Designing a minibinder against the epsilon subunit of DNA polymerase III

Our target is the epsilon subunit of DNA polymerase III from Erwiniaceae: MISSVATCRAKKWVEKQMVIIDTETTGLGDDAEIIEVAALRCDGKIMLNTLVKPLKPIPVSATAIHGITNEMIANAPSWPEVIGQLILAAGSDDFLAYNSAFDARLIKQTTYEHYGVISVLFERFHERHCCVMDAYAMYRGIKKGDGYKKHKLIDAAEHEGVVIEGSAHRALSDCLLTLELIKVMAKGDGHE

We start from this 64-residue minibinder: MLEEKKKEARREFRKYLSDNGVDPDDIDKDKEFLAYLFDFMEERKGRYTGVELFLILDYLLKNV

In silico complex, binder last:
Amino acid sequence: MISSVATCRAKKWVEKQMVIIDTETTGLGDDAEIIEVAALRCDGKIMLNTLVKPLKPIPVSATAIHGITNEMIANAPSWPEVIGQLILAAGSDDFLAYNSAFDARLIKQTTYEHYGVISVLFERFHERHCCVMDAYAMYRGIKKGDGYKKHKLIDAAEHEGVVIEGSAHRALSDCLLTLELIKVMAKGDGHE
Amino acid sequence: MLEEKKKEARREFRKYLSDNGVDPDDIDKDKEFLAYLFDFMEERKGRYTGVELFLILDYLLKNV
Repeated sequence: MISSVATCRAKKWVEKQMVIIDTETTGLGDDAEIIEVAALRCDGKIMLNTLVKPLKPIPVSATAIHGITNEMIANAPSWPEVIGQLILAAGSDDFLAYNSAFDARLIKQTTYEHYGVISVLFERFHERHCCVMDAYAMYRGIKKGDGYKKHKLIDAAEHEGVVIEGSAHRALSDCLLTLELIKVMAKGDGHE
Repeated sequence: MLEEKKKEARREFRKYLSDNGVDPDDIDKDKEFLAYLFDFMEERKGRYTGVELFLILDYLLKNV
């Protein structure tokens, strides 16, 4: 069962050479910070892939998920050194991410922690994103409540038979998995 | 230092826009404008630290 809306979106994302972003963080809450970010263009070009030194130590629980330790980020660039590169790498279109509201929020709150103000450049950036998870939910077409069942990235990759070398929960590896899901959706059967 | 880099970048960006047939005094700050800004800065990003890059991008967006 194939959503033609999802296929149309995925084709457009590839055609426009849009950029996928993924982040790893110190947690999920209001005090979390970005500690890794990757940007991958839909043609496969790596636009950015870097660790980020947070203001606060990485808790053990976060390290248990992504494997990033305080030792690994001790000499990494700070967020002020990275955000301009990220914005430039993402380009003038909306950025793509798997569950993009999370990445948008983490980008906003990490930036606010360092600058204390919200610039016009930053408002433009964090407000405009397209969620690959939502498109994939439509693609799978399993109804749940008023919408479609959402699928975790790793479960979606397993279902579609996508295998990428590298560690799950690392930013570039998750960008690569997300790109493969976009390609699956773009191929579609033309249903819907 | 930073302020002088901002002023120089602004002069160069205005010329860049003019060279591409865009009037820098009469431009909507839409997606096409952002594409010009990002192309301009991509060509010149090596001149700046990461911190400077963000601040100059923001300055040019505000003060074309």

Every structure and binding outcome here is computed rather than measured.

The first mutant combines G46S, F54Y and L61Y, and together they seem to favor predicted binding. On the binder's third helix, Y54 keeps most of the phenylalanine's packing and adds a hydrogen bond to target S119. Y61 still rests against target V120 and L121, and now hydrogen-bonds to R124. Binder position 46 makes no lasting contact either way. The tyrosines plausibly help by adding polar contacts to their packing, though we cannot divide the credit. This becomes the parent sequence, the one we build on.

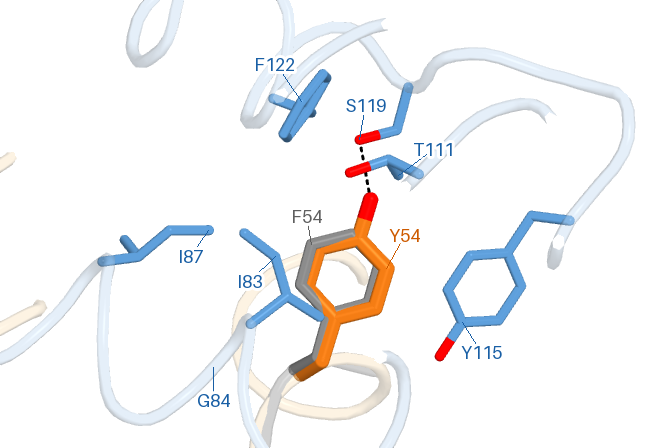
F54Y, with the old side chain gray, the new one orange, and target residues including I87, Y115 and S119 blue. Only one of the repeated predictions is pictured each time, with dashes for its possible hydrogen bonds; some don't hold up in repeat predictions, and the text doesn't count them.

Carrying F38L, Y54A and Y61I, the binder is expected to attach less firmly. On its second helix, L38 no longer reaches target I87 or L121. A54 only grazes the surface its ring covered, and I61 loses target V120 and R124. Smaller side chains probably leave this hydrophobic patch underfilled, and we keep the parent sequence.

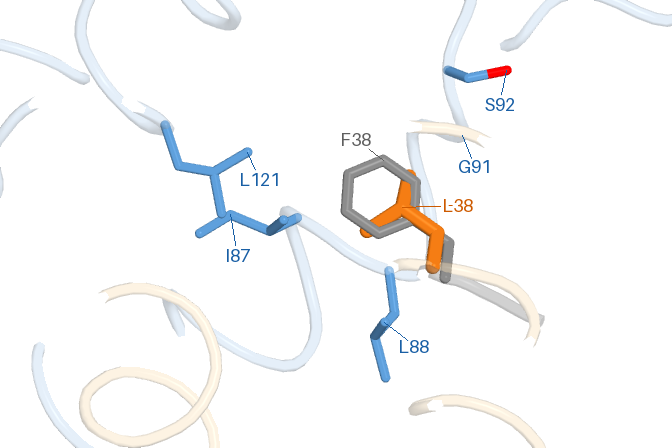
F38L beside target I87, L88 and L121.

Next, L34F with L57F weakens predicted binding. Binder F34 settles against target L121, and F57 extends from target L88 to I87 and L121. Elsewhere, though, binder K29 loses its backbone hydrogen bond to target R124, and K31 its packing against target S92 and D93. The extra bulk may shift the binder, and neither swap stays.

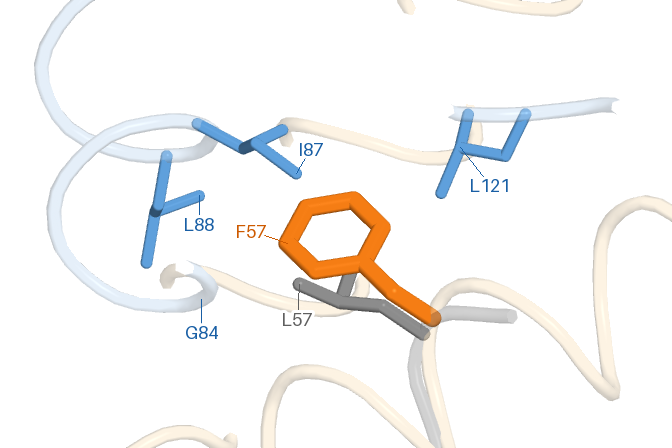
L57F beside target I87, L88 and L121.

With L57F and Y61N, the binder is a far weaker predicted hit than the parent sequence. F57 again reaches target I87, and the same contacts of binder K29 and K31 disappear. N61 merely brushes target V120, giving up the tyrosine's packing and hydrogen bond, which probably compounds the damage.

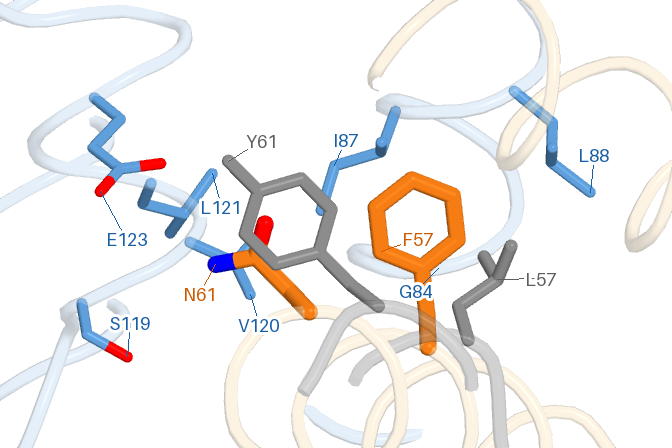
L57F and Y61N with target I87, L88, V120 and L121.

In models of the complex, the mutant with K29V and Y54F binds less favorably than the parent sequence. V29, in a binder loop, loses the backbone hydrogen bond to target R124. F54 still packs well but lacks the hydroxyl that reached target S119. Either loss could matter.

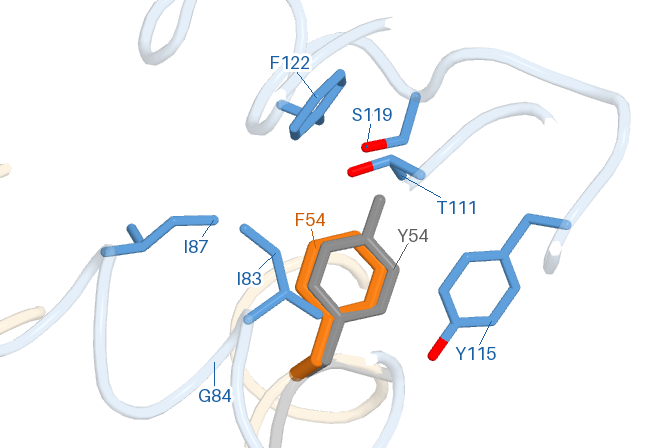
Y54F among target I83, Y115, S119 and F122.

The mutant with K31D and M41F is predicted to bind less tightly than the parent sequence. Reversing the charge at binder position 31 trades a salt bridge with target D93 for one with R124, which loses its hydrogen bonds to binder K29 and Y61. F41 touches target L88 just as methionine did. Perhaps the aspartate draws the arginine away from better partners.

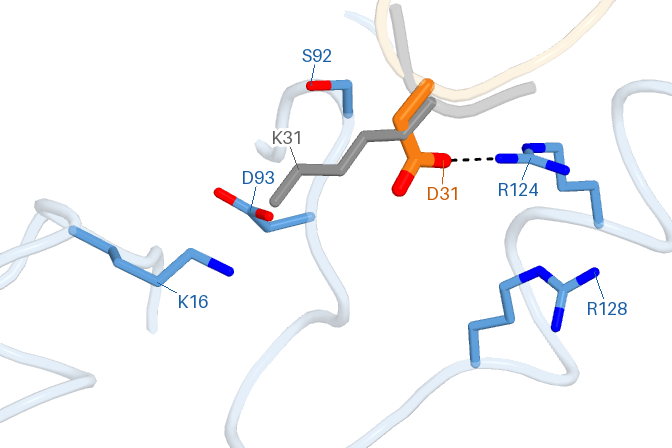
K31D with target S92, D93 and R124.

Now E42N and K62D go into the parent sequence, and they appear favorable to predicted binding. On the binder's second helix, N42 lies against target L88, which glutamate hardly reached. A neutral amide may sit more comfortably beside that leucine. Binder D62 has no stable target partner, so contacts cannot explain any part it plays. We carry both swaps forward.

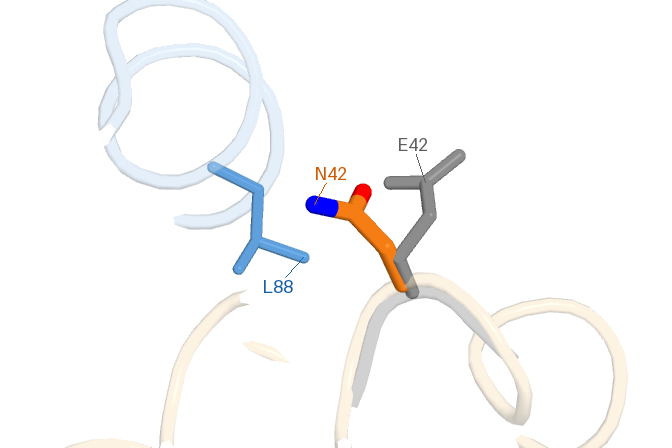
E42N beside target L88.

Carrying M1G and F38I, the binder is expected to hold about as firmly as the new parent sequence. Position 1 stays clear of the target. I38 loses target I87 and L121, but binder L34 and K45 pick up target S92 and L88 respectively, which may compensate. We adopt neither swap.

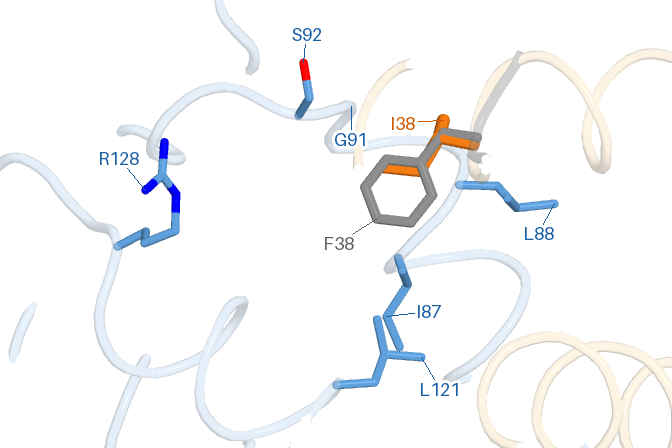
F38I with target I87, L88, S92 and L121.

Combining K31Q, F38I and V51A has little effect on predicted binding. Q31 replaces the salt bridge with hydrogen bonds to target D93 and the S92 backbone, while binder N42 gains one to the backbone of target L88. Meanwhile I38 covers less surface, and A51 nearly lets go of target P80 and E81. Gains and losses may cancel, and the parent sequence stands.

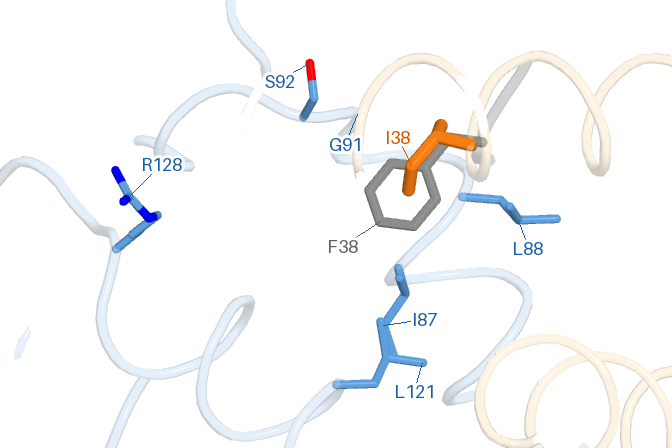
F38I near target L88, G91 and S92.

With K29R and L34H, we get a far weaker predicted hit than the parent sequence. R29 keeps the loop's positive charge but loses the backbone hydrogen bond to target R124. H34, on the binder's second helix, now leans on that arginine, where leucine only skimmed the target. A disturbed arrangement around R124 is one possible reason.

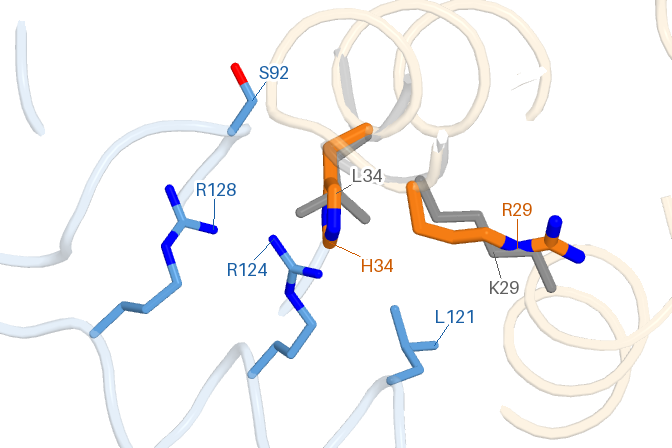
L34H and K29R with target S92, L121, R124 and R128.

In the modelled complex, the mutant with L34N and G50Y binds far less favorably than the parent sequence. N34 remains marginal to the interface, and Y50, on the binder's third helix, presses against target E81 and Q85, where glycine made little contact. The contacts do not explain the drop.

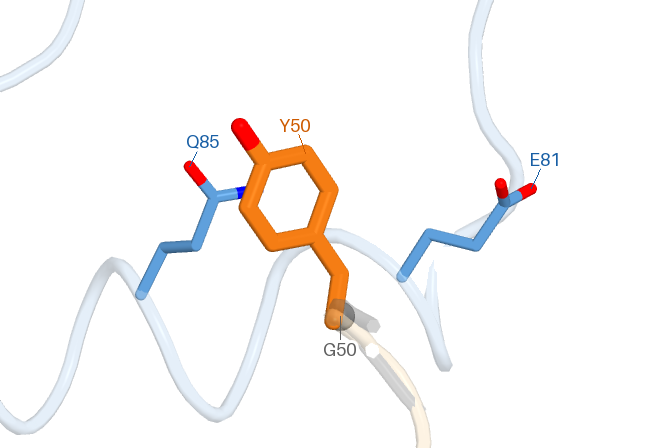
G50Y beside target E81 and Q85.

The mutant with K31Q and D58N is predicted to bind more tightly than the parent sequence. Q31 hydrogen-bonds to target D93 and the S92 backbone, and removes a positive charge near target K16. N58 preserves the hydrogen bond to target S119, and binder L34 gains contact with target R124. Neutral amides may supply polar contacts at less electrostatic cost. Still, K31Q also appeared in a mutant that changed little, so we cannot credit it alone. Both swaps join the parent sequence.

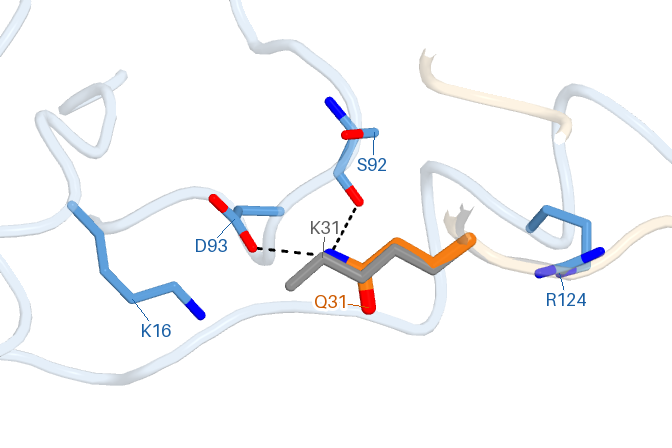
K31Q with target K16, S92 and D93.

Placed in this parent sequence, G50R, N58L and Y61K seem strongly unfavorable to predicted binding. R50 reaches target E81 and Q85, while L58 exchanges the hydrogen bond to target S119 for packing against V120 and F125. K61 bonds to the backbone of target R124, but brings like charges together and abandons V120 and L121. Binder K29 also loses its hydrogen bond. Repulsion and lost contacts could both contribute, and we drop these swaps.

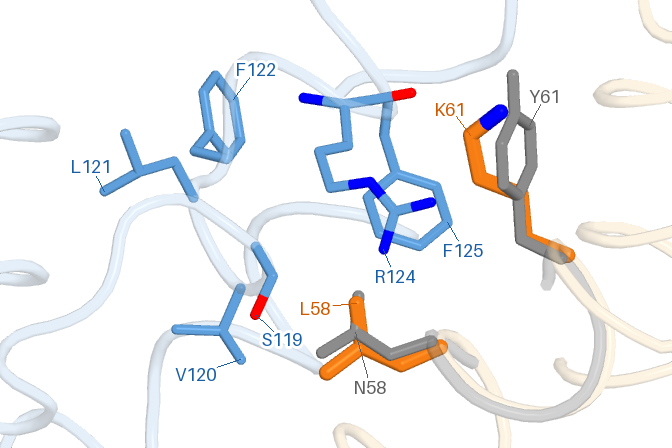
Y61K and N58L with target S119, V120, R124 and F125.

Carrying K29S and L53R, the binder is expected to attach far less firmly. On its third helix, L53 lay across target G84, Q85 and L88, whereas arginine offers just a hydrogen bond to Q85. S29 loses the backbone bond to target R124. Binder D30 gains a salt bridge to that arginine, apparently too little to compensate, so the parent sequence stays.

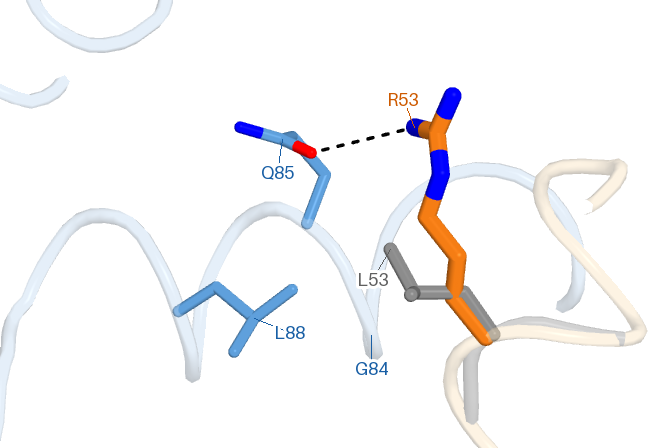
L53R beside target G84, Q85 and L88.

F38Y with N42D leaves predicted binding about the same. Y38 keeps all the phenylalanine's contacts, suggesting room for a hydroxyl. D42 withdraws from target L88, while binder N58 gains contact with target L121. Neither swap is retained.

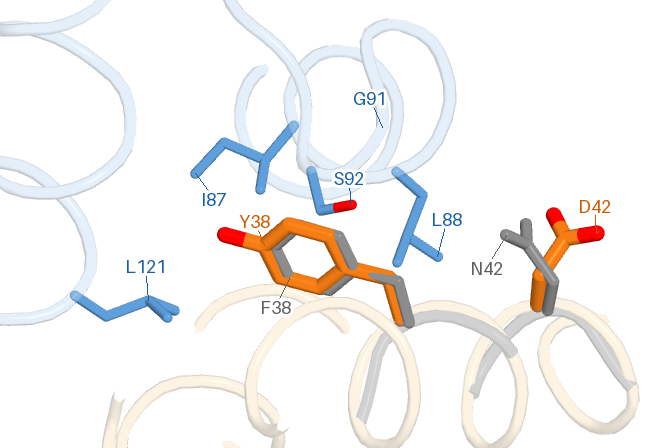
F38Y and N42D with target I87, L88, S92 and L121.

Our best design therefore carries K31Q, E42N, G46S, F54Y, D58N, L61Y and K62D. Its interface is confidently modelled, and its predicted binding is far better than at the start: MLEEKKKEARREFRKYLSDNGVDPDDIDKDQEFLAYLFDFMNERKSRYTGVELYLILNYLYDNV

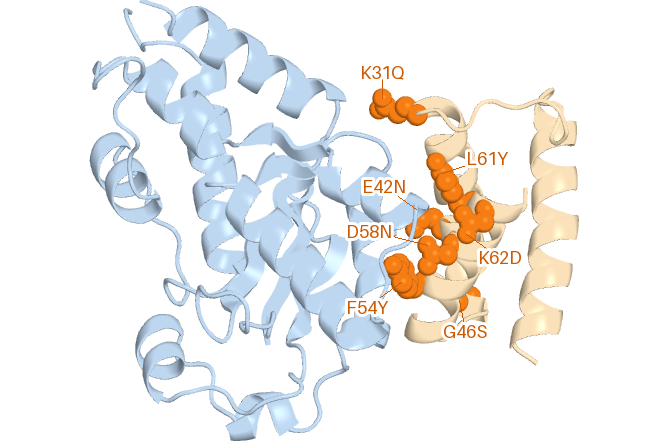
The final complex, with the target pale blue, the binder pale orange, and side chains that differ from the start as orange spheres.

So what does this target want? The predictions favor hydrophobic cover over target I83, I87, L88, Y115 and L121, supplied by binder F38, M41, L53, Y54, L57 and Y61. They favor tyrosine at binder positions 54 and 61, although only Y61 retains its hydrogen bond in the final model. Position 38 tolerates tyrosine or isoleucine in the combinations tried. Around that core, they favor neutral amides, with binder Q31 at target S92 and D93, N42 at target L88, and N58 at target S119, plus the backbone bond from binder K29 to target R124.

Because the swaps came in groups, the warnings are tentative. In the binder, the predictions disfavor shrinking the tyrosines, replacing K29 or L34, adding bulk at 50 or 57, and placing a negative charge at 31 or a positive one at 53 or 61.